# Mutating a nanobody against an Acidobacteriota cytochrome c

The starting design is a nanobody (VHH) modelled with all three of its binding loops, the CDRs, against a cytochrome c from Acidobacteriota.

Target sequence: MSLLRCTLPLVAVVATFSTAALAQDPPAEGKDLFKKNCVMCHGEDGAGSDMGKMLKVKDLRSKEIQDMTDDKIKDVIKNGNGSMPAFKGTFTDEQIDQLLKVIRSFKPKN

Starting design: EVQVVESGGGLVQPGGSLRLSCAASGFSISTSGVLLGWYRQAPGNQHERVAIISSGGDTQYPDSVKGRFTISRDNAKNTGYLQMNSLKSEDTAVYYCATFTLTRGGKFVEYWGQGTQVTVSS

Predicted structure:
């Protein structure tokens, strides 16, 4: 008596989870905060406005800025640096996180 | 209470020189985040920036005046200056001193003088 070998191929339905791991847009609230509070010096694209460049604002798209840690960027927003005003007491920690996402969105594509 | 006042305008021949002064009061031009600039307006035109200086001493000029105009300041006198050399008829305009102070809202508070006439004519 030969036992029937059932070699059923397991059709694994691979649910490919397409996480949106591509470049994501920053939150709309963060974009609005940036436009209202930062664009006058940093420009819409983070490159620095004419007036901002006179105050030595760095290009937010640059490797120098984008290689900074999240904590360091948040510290600069909170406490200011040189001509950049301090924003502690103006923004909540959540709002600063949203602004960080906007700043990261200026990083050039790979 | 805060104001800037220009002086030193006048009539000069082509190739001549003038030095404009901008006396500031009610604030210090040496304060971090303050910019001091010179602007000009000819009839029918918009304001054109011709020089700007930061509290750190960095300067910028448009190509139309670069090499001929020099902005400077004396922090002790709280006064900005515009040295204008090799003047041309197209430099004829009302010249304004303006200051820009960065605020916590990321905006500049602007103070403008009343203007001083510069006329370059033979």

Numbering runs sequentially along each chain and follows no antibody scheme. All structures and outcomes here come from computational prediction, with nothing measured in the laboratory.

In CDR1, the binder's L35 rests against the target's helical residues M51, M54 and L55. In CDR2, I52 meets target M51 and M54, S54 and Q60 lie against M54, and D58 forms a salt bridge with target K56. In CDR3, F100 contacts target M51, L102 contacts C41 and P85, R104 hydrogen-bonds to T90, and F108 nestles among M40, C41, M51 and L55.

Each variant is made from, and compared with, the best design so far, called the parent. Mutations are always in the binder.

## G56W and G105T

Problem: Glycines in CDR2 and CDR3 become tryptophan and threonine. How does the variant fare?

Solution: It outperforms the starting design in silico. G56 has no stable contact, whereas W56 lies against target L55 and K56, whose hydrocarbon portions suit a broad ring. G105 only grazes target K36 and N37, while T105 makes a backbone hydrogen bond to N37. Either mutation may be responsible, and both are carried forward.

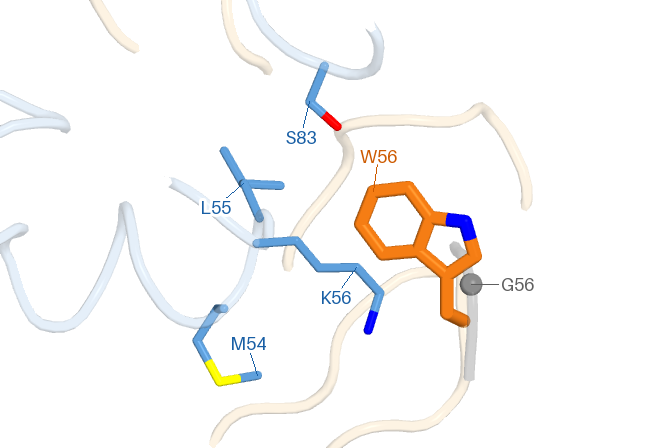
G56W beside target M54, L55, K56 and S83, with the old side chain in gray, the new one in orange and target residues in blue. The close-ups each come from a single predicted structure, whose polar contacts are dashed; the description keeps to bonds found in a majority of the models.

## K107N

Problem: What happens when a CDR3 lysine becomes a shorter, neutral asparagine?

Solution: The mutation is predicted to strengthen binding. K107 merely brushes target K36, but N107 hydrogen-bonds to its backbone. The compact amide probably fits this spot better, and it avoids placing a positive charge near a target lysine. N107 joins the parent.

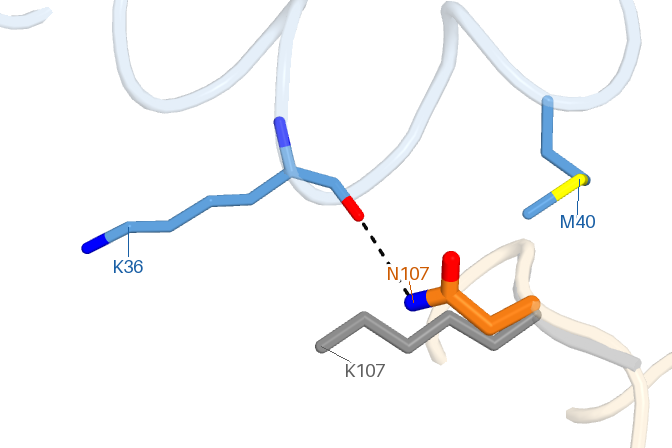
K107N with target K36 and M40.

## Q60K and T105G

Problem: CDR2 takes a lysine, and position 105 returns to glycine. What is the net effect?

Solution: The variant scores below the parent. K60 retains the glutamine's contact with target M54 and adds a salt bridge to D50. However, G105 loses the backbone hydrogen bond to target N37, and binder I52 loses contact with target M51. These losses seem to outweigh the new bridge, and the parent stands.

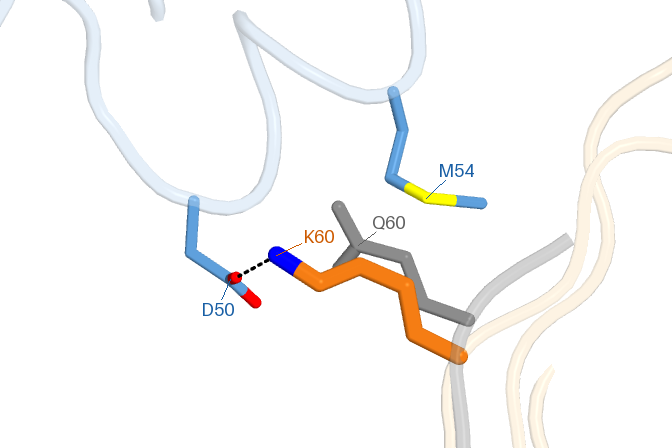
Q60K with target D50 and M54.

## S32I and S54N

Problem: Serines in CDR1 and CDR2 become isoleucine and asparagine. Which way does the prediction move?

Solution: This is a predicted gain. S32 skims target G82 and S83, while the larger I32 settles against S83. N54 preserves the serine's contact with target M54 and adds a hydrogen bond to its backbone. Both plausibly improve the fit, and both are kept.

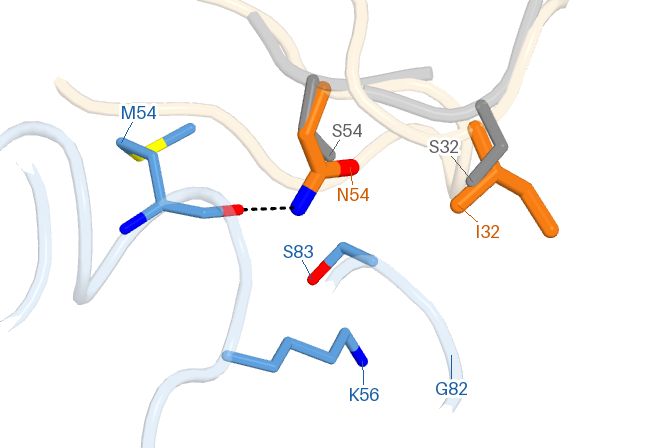
S54N and S32I with target M54, K56, G82 and S83.

## T59L and T103W

Problem: What follows from replacing threonines in CDR2 and CDR3 with larger hydrophobic residues?

Solution: A large predicted loss follows. In the parent, T59 is only in faint contact with target M54, as T103 is with P85, yet the variant cannot be placed reliably on the target. Those light contacts do not explain the result; crowding or altered loop shape might.

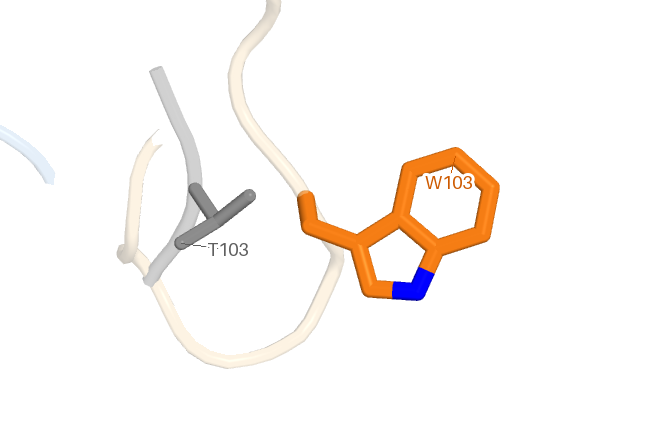
T103W, with no target residue close enough to be drawn.

## R104Y and N107R

Problem: CDR3 trades an arginine for tyrosine and takes a new arginine further along. How does it compare?

Solution: The variant is a poorer predicted binder. In the current parent, R104 hydrogen-bonds to the backbone of target K88, and N107 to that of K36. Both bonds disappear: Y104 only skims target P85, A86, F87 and T90, and R107 hardly reaches K36. Like lysine, arginine appears ill suited to position 107.

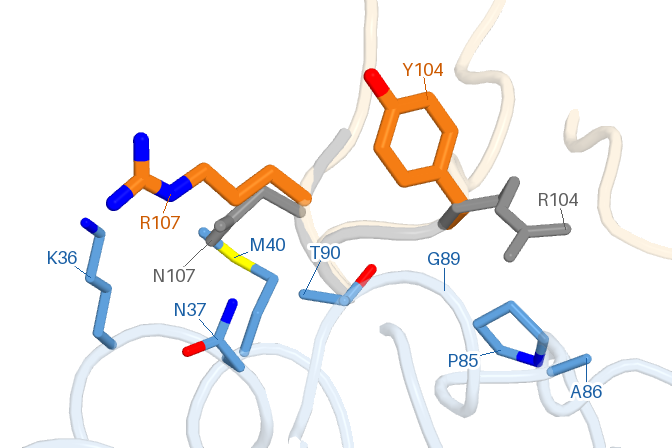
R104Y and N107R near target K36, N37, P85, A86 and T90.

## L36M, Q60K and T101V

Problem: Q60K now comes with a methionine in CDR1 and a valine in CDR3. What is the outcome?

Solution: The variant scores above the parent. K60 again keeps the contact with target M54 and adds a salt bridge to D50, and binder framework residue R49 now bridges to D50 too. Binder positions 36 and 101 have no stable target contact before or after. Charge pairing is the likeliest explanation, although the other mutations could act indirectly. All three are carried forward.

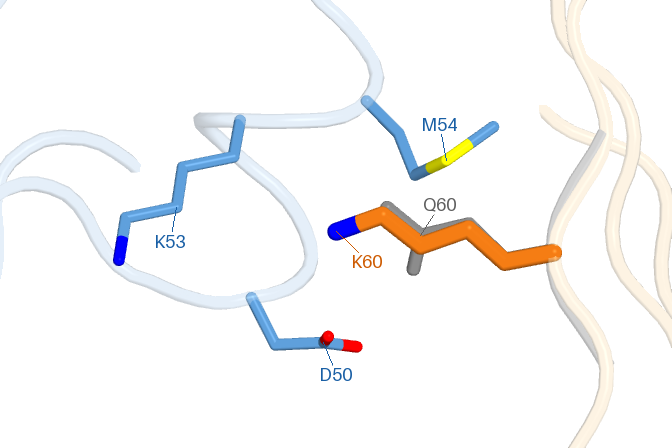
Q60K with target D50, K53 and M54.

## D58Y and T59Y

Problem: Two adjacent CDR2 residues become tyrosines. How does the design respond?

Solution: It underperforms severely in silico. The parent's D58 forms a salt bridge with target K56, while T59 just brushes M54. Tyrosine cannot supply the negative charge, which may be why no dependable binding arrangement emerges, though the added bulk could also matter.

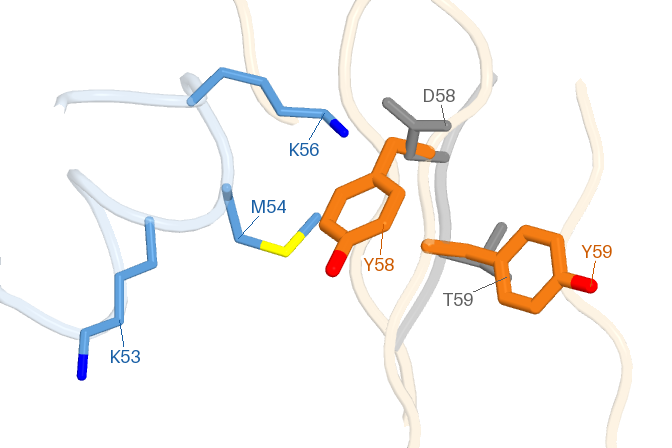
D58Y and T59Y with target K53, M54 and K56.

## N54I, D58S and F108N

Problem: CDR2 receives an isoleucine and a serine, and a CDR3 phenylalanine becomes asparagine. What is predicted?

Solution: Binding is predicted to weaken greatly. In the parent, N54 bonds to the backbone of target M54, D58 pairs with K56, and F108 covers M40, C41, M51 and L55. The variant's position is uncertain, but a small polar amide seems a poor match for that hydrophobic patch. The three effects cannot be separated.

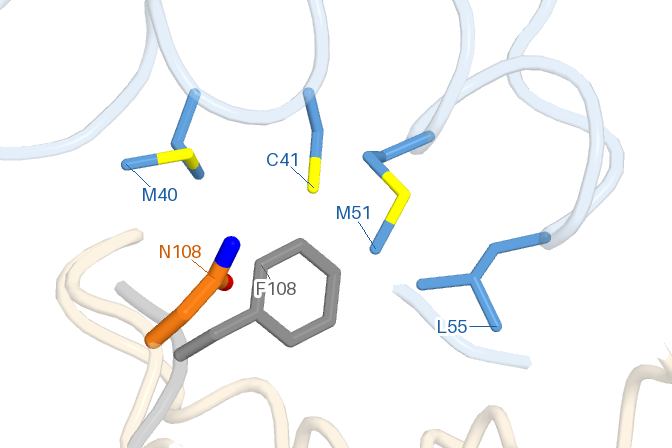
F108N laid onto the earlier design's pose, with target M40, C41, M51 and L55.

## D58Y and T105L

Problem: How does tyrosine at 58 fare when paired with a leucine in CDR3?

Solution: The pair scores far below the parent. D58Y removes the charge that pairs with target K56, and T105L changes the residue making a backbone hydrogen bond to N37. No reliable complex is predicted. D58Y is shared with the previous double-tyrosine variant, which casts suspicion on it without clearing the leucine.

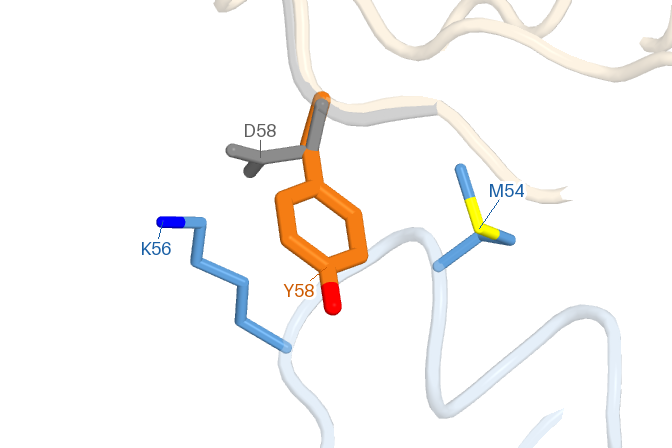
D58Y laid onto the earlier design's pose, with target M54 and K56.

## K60S, R104G and N107K

Problem: Two long basic side chains shrink, and position 107 returns to lysine. What results?

Solution: The result is a predicted loss. S60 gives up the salt bridge to target D50 and scarcely meets M54. G104 and K107 lose the hydrogen bonds to the backbones of target K88 and K36, keeping only glancing contacts. The earlier single mutation at 107 suggests that lysine accounts for some of the decline.

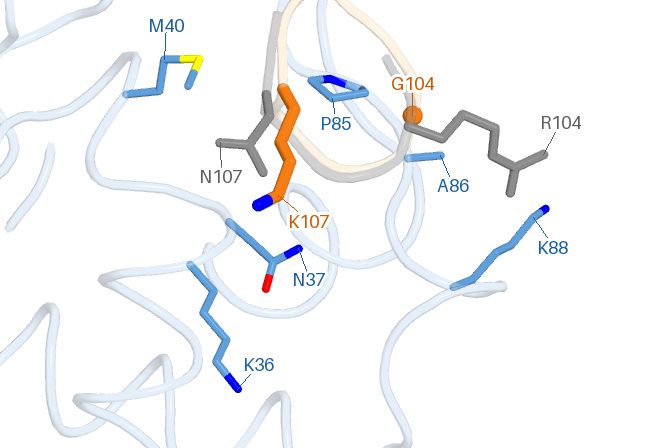
R104G and N107K near target K36, M40, P85, A86 and K88.

## I52T, W56S and F108L

Problem: Three hydrophobic residues in CDR2 and CDR3 become smaller, two of them polar. How does the variant rank?

Solution: It is a much poorer predicted binder. The parent sets I52 against target M51 and M54, W56 against L55 and K56, and F108 against M40, C41, M51 and L55. The variant finds no well-defined placement, plausibly because too much nonpolar surface is removed at once.

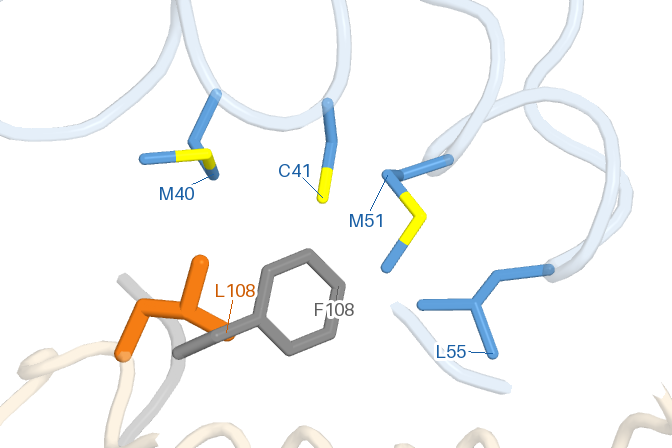
F108L laid onto the earlier design's pose, with target M40, C41, M51 and L55.

## F100H, T105S and N107K

Problem: What do histidine, serine and lysine do together in CDR3?

Solution: They are predicted to weaken binding. H100 still rests on target M51, S105 retains the backbone hydrogen bond to N37, and binder R104 even gains a bond to the backbone of target A86. The visible loss is the bond from N107 to target K36, so N107K is the leading suspect, although histidine may also suit methionine less well than phenylalanine does.

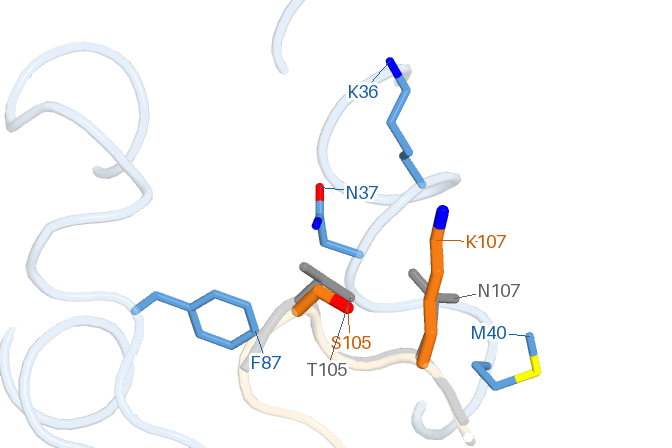
T105S and N107K with target K36, N37, M40 and F87.

## I52L, D58P and T105I

Problem: Leucine and proline enter CDR2, and isoleucine enters CDR3. Where does this variant land?

Solution: It scores far below the parent. The replaced residues contact target M51 and M54 (I52), K56 (D58) and N37 (T105), and the new contacts cannot be read with confidence. Proline both removes the acid and restricts the backbone, making it a plausible cause, though not an isolated one.

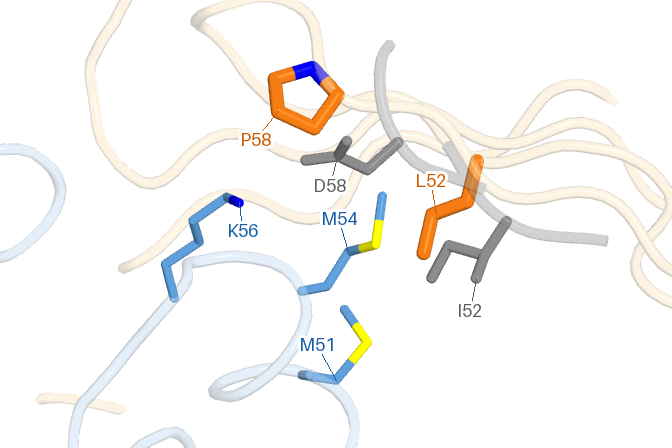
I52L and D58P with target M51, M54 and K56.

## N54I and D58Q

Problem: Within CDR2, asparagine becomes isoleucine and aspartate becomes glutamine. What is the effect?

Solution: The predicted loss is large. Isoleucine has no polar side-chain group to reproduce the bond from N54 to the backbone of target M54. Glutamine is polar but neutral, so it cannot form the salt bridge with target K56. Either change could explain why the modelled complex becomes unreliable.

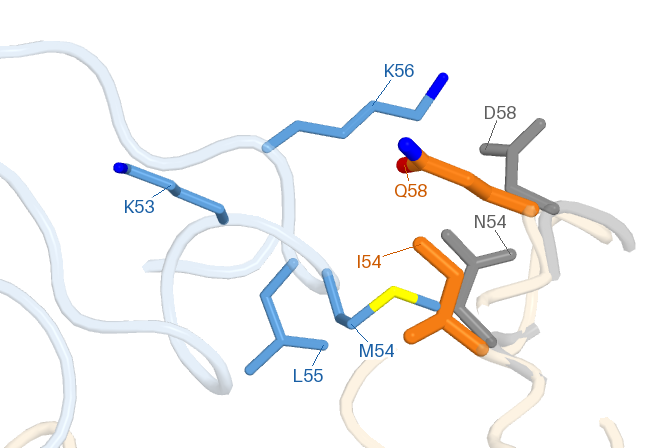
D58Q and N54I laid onto the earlier design's pose, with target K53, M54, L55 and K56.

## T105G and N107K

Problem: Two CDR3 positions revert to their starting residues. How does that compare with the parent?

Solution: The variant underperforms in silico. The hydrogen bonds to target N37 and K36 both vanish, leaving G105 loosely near K36, N37 and F87, and K107 near K36 and M40. This supports the idea that these bonds help secure CDR3 against the target helix.

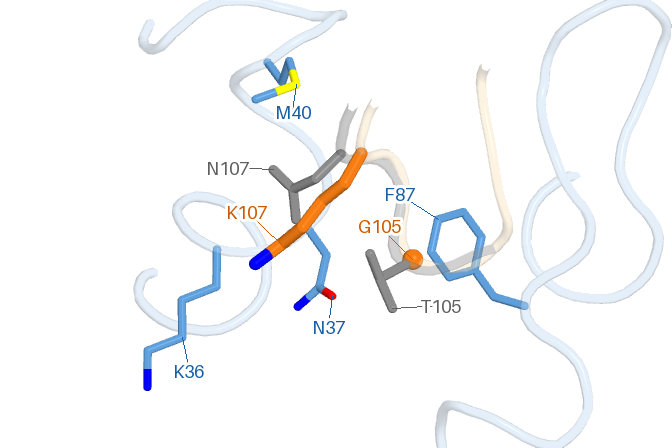
T105G and N107K with target K36, N37, M40 and F87.

## D58T and F108T

Problem: Threonine replaces both a CDR2 aspartate and a CDR3 phenylalanine. What should one expect?

Solution: Predicted binding falls sharply. Threonine offers neither the charge that D58 presents to target K56 nor the broad face that F108 presents to M40, C41, M51 and L55. The variant has no trustworthy placement, and either substitution or both may be responsible.

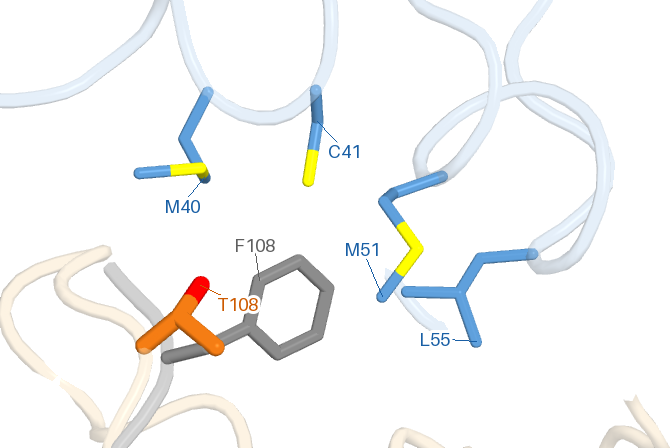
F108T laid onto the earlier design's pose, with target M40, C41, M51 and L55.

## W56P and G106Q

Problem: A CDR2 tryptophan becomes proline, and a CDR3 glycine becomes glutamine. How does the pair perform?

Solution: It underperforms by a wide margin in silico. W56P removes the aromatic ring lying against target L55 and K56. In the parent, G106 lightly touches target N37, M40, C41, P85 and F87, so there may be little room for a side chain. That remains an inference, since the variant's binding geometry is unresolved.

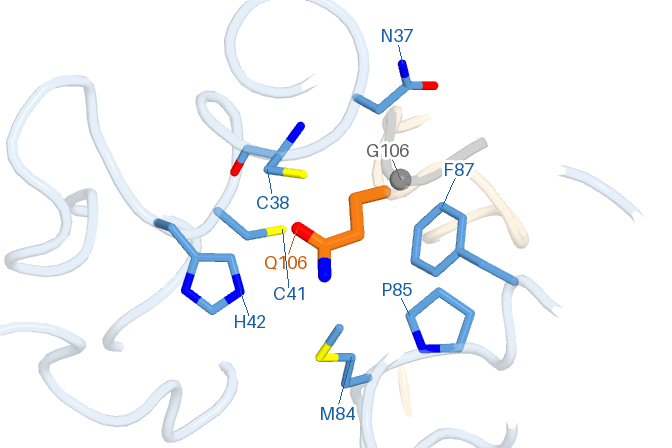
G106Q among target N37, C38, C41, H42, M84, P85 and F87.

## I32Q, T105L and G106K

Problem: CDR1 takes a glutamine, while CDR3 takes a leucine and a lysine. What does the prediction show?

Solution: This is a far poorer predicted binder. The mutations replace I32, which rests on target S83, T105, which bonds to N37, and the closely surrounded G106. No convincing complex forms in the model. Crowding at 106 would fit both the lysine and glutamine results, but neither is tested alone. The parent stays.

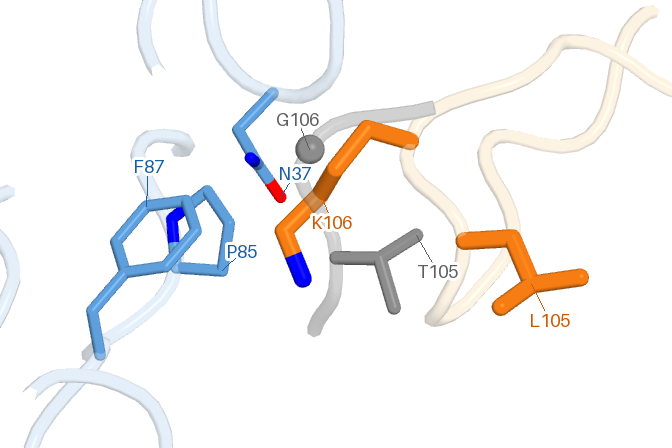
G106K and T105L with target N37, P85 and F87.

## The best design and what the target favors

The best design comes from the L36M, Q60K and T101V variant, and also carries S32I, S54N, G56W, G105T and K107N. It scores far above the starting design, and its interface is predicted with confidence.

Final design: EVQVVESGGGLVQPGGSLRLSCAASGFSISTIGVLMGWYRQAPGNQHERVAIINSWGDTKYPDSVKGRFTISRDNAKNTGYLQMNSLKSEDTAVYYCATFVLTRTGNFVEYWGQGTQVTVSS

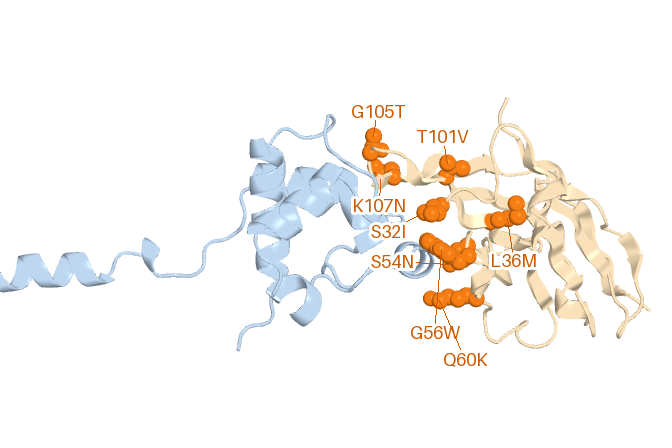
The whole final complex, with the target in pale blue, the binder in pale orange and side chains that differ from the start as orange spheres.

The predictions favor hydrophobic cover over target M40, C41, M51, M54 and L55, supplied by the binder's aliphatic L35 and I52 and aromatic W56, F100 and F108. Binder I32 and L102 extend this packing to target S83 and P85.

Around that patch, they favor complementary charges: an aspartate at binder 58 for target K56, and basic R49 and K60 for target D50. Backbone-involving hydrogen bonds complete the fit, from binder N54 to target M54, R104 to K88, T105 to N37 and N107 to K36. Only the asparagine at 107 is tested by itself, so the other preferences are inferred from contacts and combined mutations.

The predictions argue against long basic residues at 107, glycine at 105, large side chains at 106, and enlarging 59 and 103 together. Above all, they favor keeping the acid at 58 and the aromatic ring at 108, since every variant that replaces either suffers a large predicted loss.